Target, an AMIN domain-containing protein from unclassified Candidatus Rokubacteria: MAYKSFALDKPSRVVVDFERAQLAMADDDTIEVGNAILRRIRSSQSSPTSVRVVLDLARPRPFWIEPQAEGVVIHLGAARRP

Starting antibody Fv: VH: EVKLEESGGGLVQPGGSMKLSCAASGFTFSDHLMDWVRQSPEKGLEWVAEIRNKQNNYAIHYAESVKGRFTVSRDDSKSSVYLQMNSLRAEDTGIYYCSGDGLLYWGQGTLVTVSA VL: QVVLTQSPGIMSASPGEKVTITCSASSSLSFIYWFQQKPGTSPKLWIYSTSSRVSGVPARFRGSGSGTSYSLTISRMEAEDAATYYCQQSTKLPLTFGGGTKLEIK

Predicted structure:
């Protein structure tokens, strides 16, 4: 899966853009999580061919992304694979 | 305004080589995967290759029909993608398009004719 | 690889007629794209996510379908709609296109 990722602050969040991707549902989606690490996950169709996923963080955290055959795993709390 | 401009096409003999170029502007080229797609009357539209962005380690995939003969590359500092074509065959004849952002943006195409 | 079979290969329609073009996939897909191409120009993305129109595409164009069966419908044919239409899948590599449907105006 082709992607780009970056972090933003104020407020703290992780953004992952997926290329060659479509949202499974027709509308933007928000998943409230509300734990000590992650407040919510937001997604939108950011262009006809791209999806943006935003993780709203409870506080700033490093992250890294593990690619998988059908998607990615987003690891919060470390900047790279241990 | 997004612009993609292919160049380098022309007439070449079977077994010959040719390199196509595509210059891009109007979007953040280095963030996006790029594709080559070709078109002929006999086979229609045929995806040729993709090359992914730096974060995805510039991963490359080819159509089986061109694997081992074609090499895709990119130069992010020049906002350009390239297609090196070797061991050309008559069936490689067609219009070659450069395309970006998952086939959202297309150039005008450049004609490649492989004929004795 | 996923084979996309379009039907018909060529058709004609009078202004105001309803036009339906079909695309059948050799395996189940999550979504498809439609492209429009006019002579001497490159393909243009026309429909994404099976049924969503790209900005500037007239409302008379509607995409539908799921699984292995998809269609593109023009509710009322206009002369400017004469073009070749391709379905395209990006679910699996290699990316594949349908053979195209050439739509002519009567």
């Amino acid at each position: 899966m082709a992607y780009k990722s970056f972090a933003l602050d104020k407020p703290s969040r992780v953004v992952v853009d997926f290329e060659r991707a479509q949202l499974a549902m027709a509308d933007d989606d928000t998943i409230e999580v509300g734990n000590a690490i992650l407040r919510r996950i937001r997604s939108s169709q950011s262009s006809p061919t791209s999806v943006r996923v935003v993780l709203d963080l409870a506080r700033p955290r490093p992250f890294w992304i593990e690619p998988q055959a059908e998607g990615v795993v987003i690891h919060l709390g470390a900047a790279r694979r241990p | 305004e997004v612009k993609l401009e292919e160049s380098g096409g022309g007439l070449v003999q079977p077994g010959g080589s040719m390199k196509l170029s595509c210059a891009a502007s109007g979007f953040t080229f280095s963030d996006h995967l790029m594709d080559w797609v070709r078109q002929s009357p006999e086979k229609g539209l045929e995806w040729v290759a993709e090359i992914r962005n730096k974060q995805n380690n510039y991963a490359i995939h080819y159509a089986e029909s061109v694997k081992g003969r074609f090499t895709v590359s990119r130069d992010d500092s020049k906002s350009s993608v390239y297609l090196q074509m070797n061991s050309l065959r008559a069936e490689d004849t067609g219009i070659y398009y450069c395309s970006g952002d998952g086939l959202l943006y297309w150039g005008q195409g450049t004609l490649v004719t492989v004929s004795a | 690889q996923v084979v996309l079979t379009q039907s018909p290969g060529i058709m004609s329609a009078s202004p105001g007629e309803k036009v339906t073009i079909t695309c059948s996939a050799s395996s189940s897909l999550s979504f498809i794209y439609w492209f429009q191409q006019k002579p001497g120009t490159s393909p243009k993305l026309w429909i994404y996510s099976t049924s969503s129109r790209v900005s500037g595409v007239p409302a008379r164009f509607r995409g539908s379908g799921s699984g292995t069966s998809y269609s593109l419908t023009i509710s009322r044919m206009e002369a400017e709609d004469a073009a070749t239409y391709y379905c395209q899948q990006s679910t699996k590599l290699p990316l594949t296109f349908g053979g195209g449907t050439k739509l002519e105006i009567k």

The site combines strand residues Tyr3, Lys4, Ser5, Glu19 and Ser50 with loops bearing Ala2, Arg20, Gln22, Pro48 and Thr49. Antibody residues are marked HC (heavy chain) or LC (light chain) and numbered sequentially along each chain; unmarked residues are the target's. Every structure and binding effect here comes from computation, not experiment.

HC Asp101, in CDR-H3, hydrogen-bonds to Ser50 and, through its backbone, to Thr49, while lying near the like-charged Glu19. Does HC Asp101Arg affect predicted binding? It doesn't appear to, and the starting design remains the current lead. Arginine keeps only the backbone bond and forms no salt bridge with Glu19, while HC Leu33 picks up contact with Ala2. The backbone may matter more here than the charge.

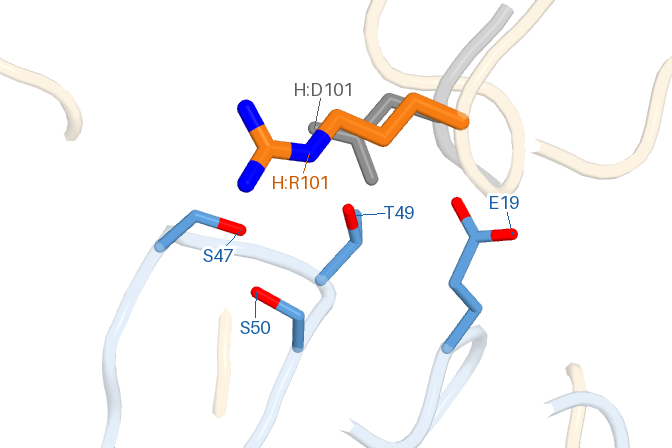
HC Asp101Arg near target Glu19, Thr49 and Ser50, with the old side chain gray, the new one orange and target residues blue. The close-ups each come from a single predicted structure, whose polar contacts are dashed; a bond that most other predictions lack is treated as absent in the text.

LC Tyr48, a framework residue, rests against Pro48. True or false: with LC Tyr48Phe, the antibody binds less well in the model? False; it binds about as well, and the lead stays. Phenylalanine meets the proline too, suggesting that the ring does the work without the hydroxyl.

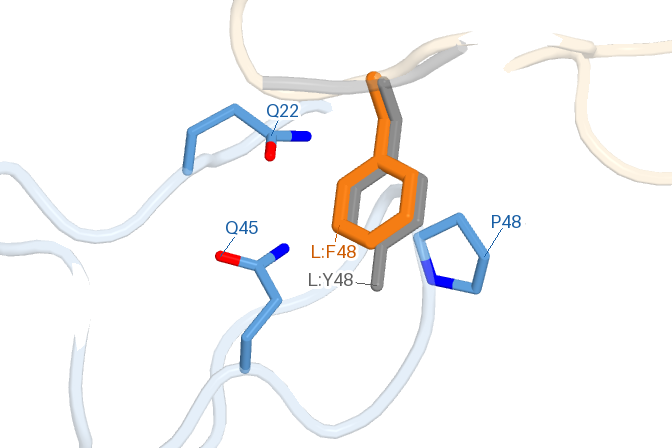
LC Tyr48Phe with target Gln22, Gln45 and Pro48.

LC Tyr33, in CDR-L1, hydrogen-bonds to Gln22 and lies against both it and Thr49. Is LC Tyr33Glu expected to keep, gain or lose binding? It is likely to lose a great deal, and is dropped. The model cannot place this variant reliably, so its contacts are unknown. A shorter, charged side chain plausibly cannot replace the ring against these uncharged residues.

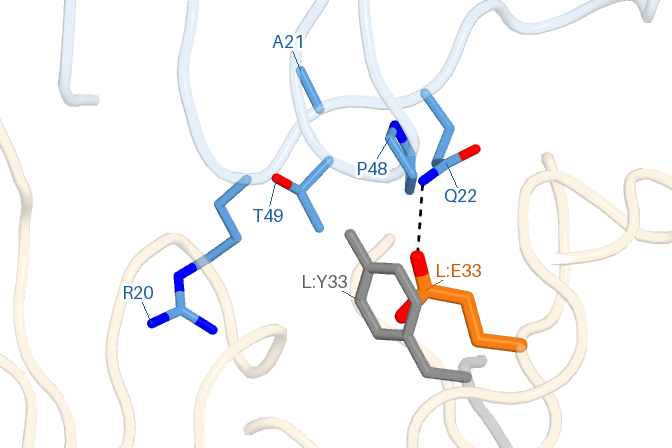
LC Tyr33Glu with target Gln22, Pro48 and Thr49.

HC Leu33, in CDR-H1, nestles against Glu19 and Arg20, and its backbone hydrogen-bonds to Glu19. What's the likely effect of HC Leu33Phe? A large predicted loss, so leucine stays. No trustworthy complex emerges, but the rigid ring may be too bulky beside Arg20, which forms salt bridges with HC Asp35 and HC Glu50.

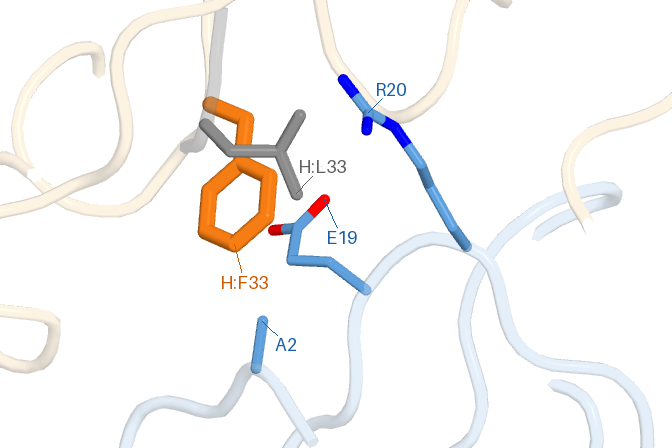
HC Leu33Phe with target Ala2, Glu19 and Arg20.

HC Gln55, in CDR-H2, lies along Tyr3, Lys4 and Ser5, hydrogen-bonding to Ser5's side chain and backbone. Would HC Gln55Glu be worth keeping? Yes, predicted binding improves, and this variant becomes the current lead. The contacts are unchanged, so they don't explain the gain. Glutamate may accept stronger hydrogen bonds or benefit from nearby Lys4, though no salt bridge appears.

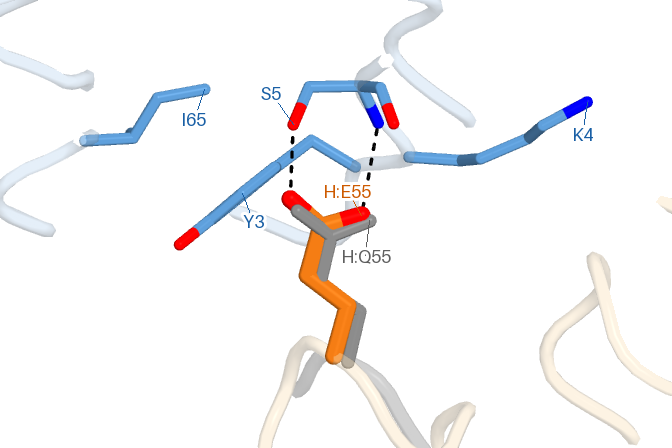
HC Gln55Glu with target Tyr3, Lys4 and Ser5.

LC Phe31, in CDR-L1, leans on Gln22. Does LC Phe31Asp affect binding? It seems to: predicted binding weakens sharply, and the swap is discarded. The variant's position on the target is uncertain. Aspartate presumably offers too little surface to cover Gln22, and its charge is costly to shield from water.

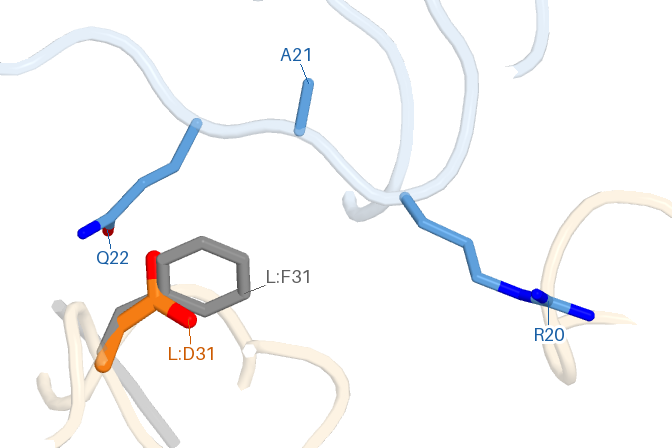
LC Phe31Asp, laid onto the earlier design's pose, with target Arg20, Ala21 and Gln22.

HC His32, in CDR-H1, touches Glu19 and hydrogen-bonds to it. True or false: with HC His32Arg, the antibody falls behind the current lead? False; it is predicted to bind better and takes the lead, retaining HC Glu55. Arginine trades the Glu19 contacts for a salt bridge with Asp17. Its length and positive charge probably suit this acidic patch.

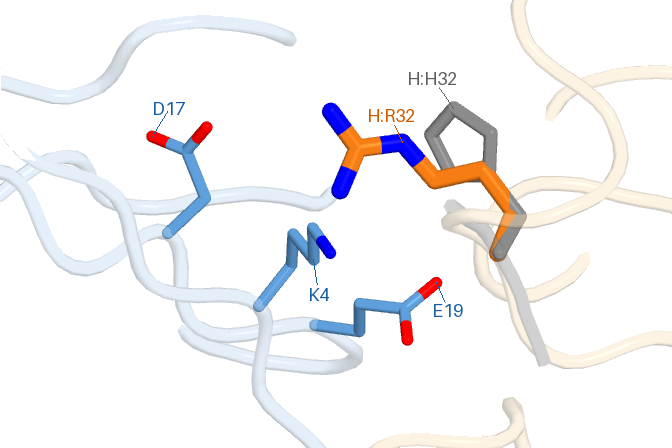
HC His32Arg with target Lys4, Asp17 and Glu19.

Given that salt bridge to Asp17, is HC Arg32Gln expected to keep, gain or lose binding? It is likely to lose heavily, so arginine stays. Glutamine only grazes Lys4. The salt bridge from HC Asp31 to Lys4 and the backbone bond from HC Leu33 to Glu19 also vanish, suggesting that this position helps seat the whole loop.

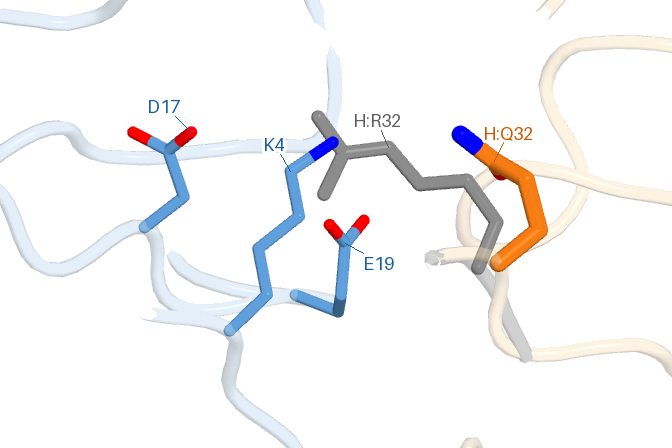
HC Arg32Gln with target Lys4, Asp17 and Glu19.

What's the likely effect of HC Arg32Ser, which replaces the same partner of Asp17? A loss in predicted binding, leaving the lead unchanged. Serine makes no lasting contact, probably being too short. LC Phe31 now touches Ala21, but the hydrogen bonds from HC Leu33 to Glu19 and HC Asp101 to Ser50 disappear. Why serine costs less than glutamine is unclear.

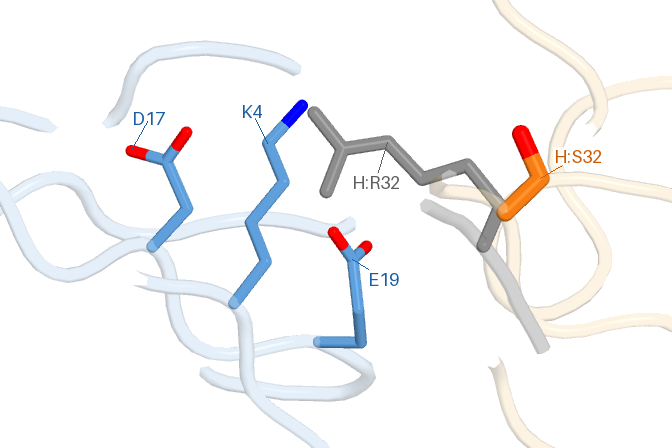
HC Arg32Ser with target Lys4, Asp17 and Glu19.

LC Tyr48 still rests on Pro48. Would LC Tyr48Phe be worth adopting in the current lead? Not especially; computed binding barely changes, and the swap is set aside. The ring again holds its contact. Elsewhere, the bridge from HC Arg32 to Asp17 drops out, hinting that this particular pairing is dispensable.

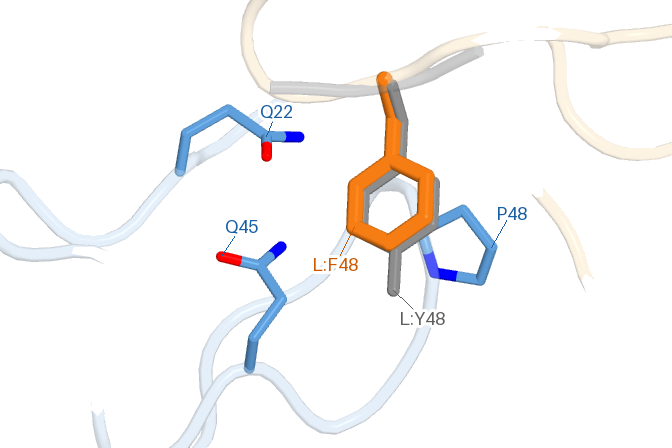
LC Tyr48Phe in the current lead, with target Gln22, Gln45 and Pro48.

HC Asp101 still bonds to Thr49 and Ser50, close to Glu19. Does HC Asp101Ala affect predicted binding? Not noticeably, so the lead stands. Alanine retains the backbone bond to Thr49, HC Arg32 switches from Asp17 to Glu19, and LC Leu45 touches Pro48. Relief of charge repulsion may offset the lost Ser50 bond.

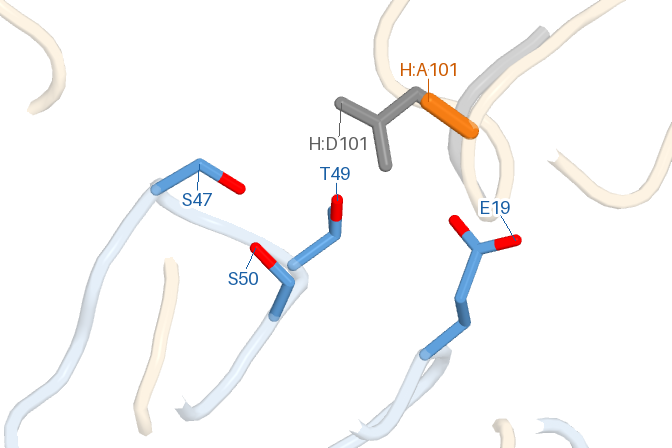
HC Asp101Ala with target Glu19, Thr49 and Ser50.

LC Tyr33 continues to bond to Gln22 and press on it and Thr49. True or false: with LC Tyr33Glu, this lead binds less well? True, far less well in the model, so tyrosine stays. Glutamate merely brushes Gln22, Pro48 and Thr49. LC Ser49 loses its backbone bond to Gln22 and LC Val54 its contact with Pro48, so the ring probably supports neighboring contacts too.

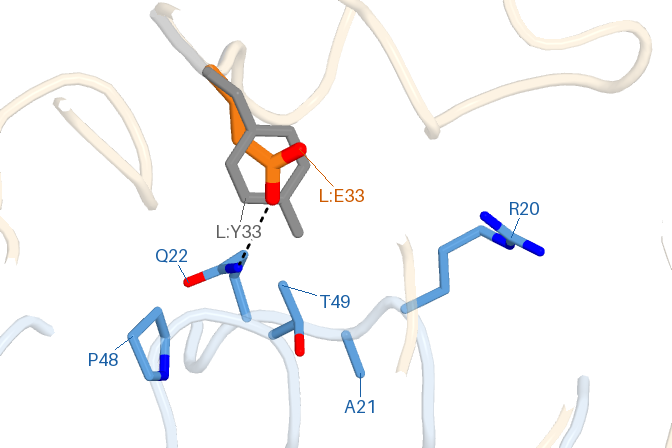
LC Tyr33Glu in the current lead, with target Gln22, Pro48 and Thr49.

This trial combines HC Arg52Pro, HC Asp101Ala, LC Tyr48Phe and LC Ser49Gly. Beforehand, HC Arg52 in CDR-H2 touches Ala2, HC Asp101 bonds to Thr49 and Ser50, and LC Tyr48 meets Pro48. LC Ser49, in CDR-L2, lies against Gln22 and bonds to it by backbone and side chain. Is the combination expected to keep, gain or lose binding? It is likely to gain, and all four swaps enter the current lead.

HC Pro52 hardly reaches Ala2, LC Phe48 stays on Pro48, and HC Ala101 and LC Gly49 keep only their backbone bonds. HC Arg32 moves from Asp17 to Glu19 and HC Asn56 gains contact with Ala2, while LC Tyr33 stops packing against Gln22. Proline and glycine might help their loops settle, but no single swap can be credited: neither is tested alone, and the other two individually change little.

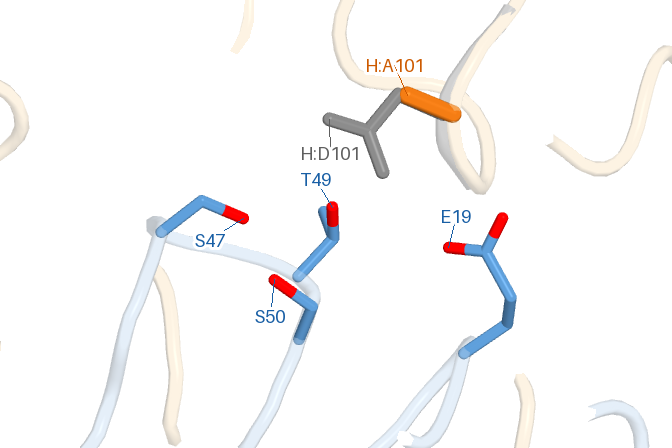
HC Asp101Ala, one of this trial's swaps, with target Glu19, Thr49 and Ser50.

HC Arg32 now forms a salt bridge with Glu19. What's the likely effect of HC Arg32Asn? A predicted loss, so the lead is retained. Asparagine scarcely contacts Lys4 or Glu19, and LC Tyr33 loses its bond to Gln22, although LC Phe31 gains contact with Ala21. Like glutamine and serine, asparagine lacks the charge and reach that seem useful here.

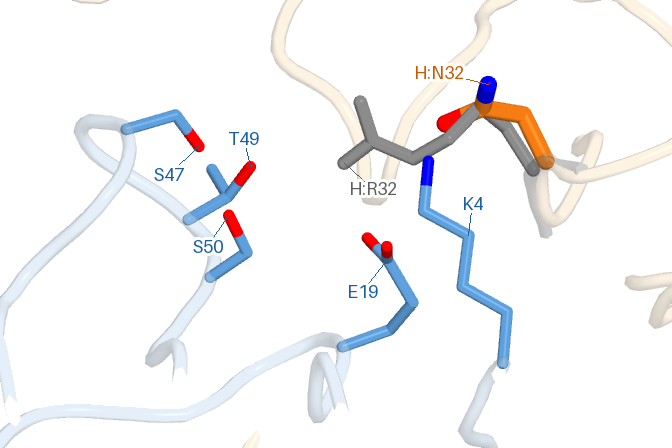
HC Arg32Asn with target Lys4 and Glu19.

HC Asn56, in CDR-H2, sits against Ala2 and Tyr3 and hydrogen-bonds to Tyr3's backbone. Would HC Asn56Lys be worth keeping? No, predicted binding declines steeply. Lysine finds no stable partner. HC Asn57 now touches Tyr3, but HC Glu55 loses contact with Tyr3, along with its packing and side-chain bond at Ser5. A compact amide probably fits this strand edge better than a long, charged chain.

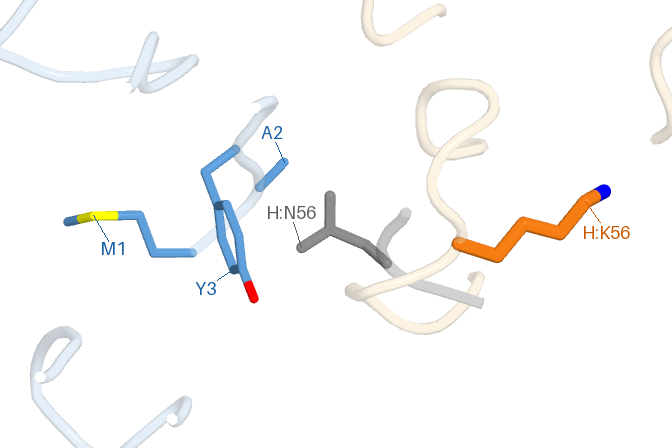
HC Asn56Lys with target Met1, Ala2 and Tyr3.

The best design carries HC His32Arg, HC Arg52Pro, HC Gln55Glu, HC Asp101Ala, LC Tyr48Phe and LC Ser49Gly. It has a confidently modelled interface and is predicted to bind far better than the start.

Final antibody: VH: EVKLEESGGGLVQPGGSMKLSCAASGFTFSDRLMDWVRQSPEKGLEWVAEIPNKENNYAIHYAESVKGRFTVSRDDSKSSVYLQMNSLRAEDTGIYYCSGAGLLYWGQGTLVTVSA VL: QVVLTQSPGIMSASPGEKVTITCSASSSLSFIYWFQQKPGTSPKLWIFGTSSRVSGVPARFRGSGSGTSYSLTISRMEAEDAATYYCQQSTKLPLTFGGGTKLEIK

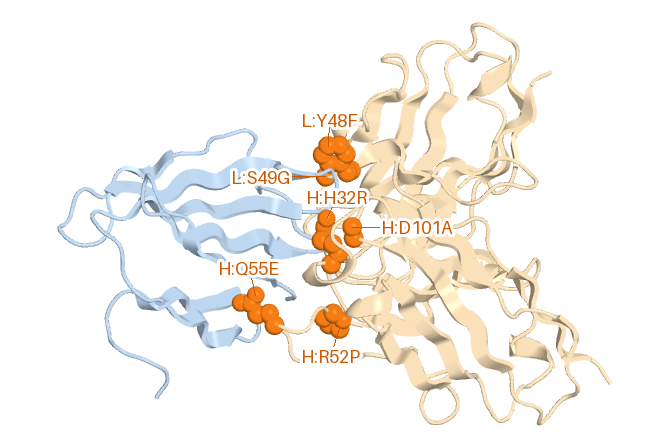
The final complex, with the target pale blue, the antibody pale orange and side chains that differ from the start as orange spheres.

The predictions favor a binder that complements the target's charges: arginine at HC 32 for Asp17 or Glu19, and glutamate at HC 55 along Tyr3 to Ser5. The final model also keeps salt bridges from HC Asp31 to Lys4 and from HC Asp35 and HC Glu50 to Arg20, though no trial swaps those residues. Leucine at HC 33 and asparagine at HC 56 appear to supply the right size and hydrogen bonds. Around Gln22 and Thr49, aromatic rings are favored at LC 31 and LC 33. Either tyrosine or phenylalanine serves at LC 48 against Pro48, and HC 101, bonding through its backbone, tolerates acidic, basic or small side chains. The predictions argue against acids at LC 31 and LC 33, phenylalanine at HC 33, lysine at HC 56, and shorter neutral replacements for HC Arg32.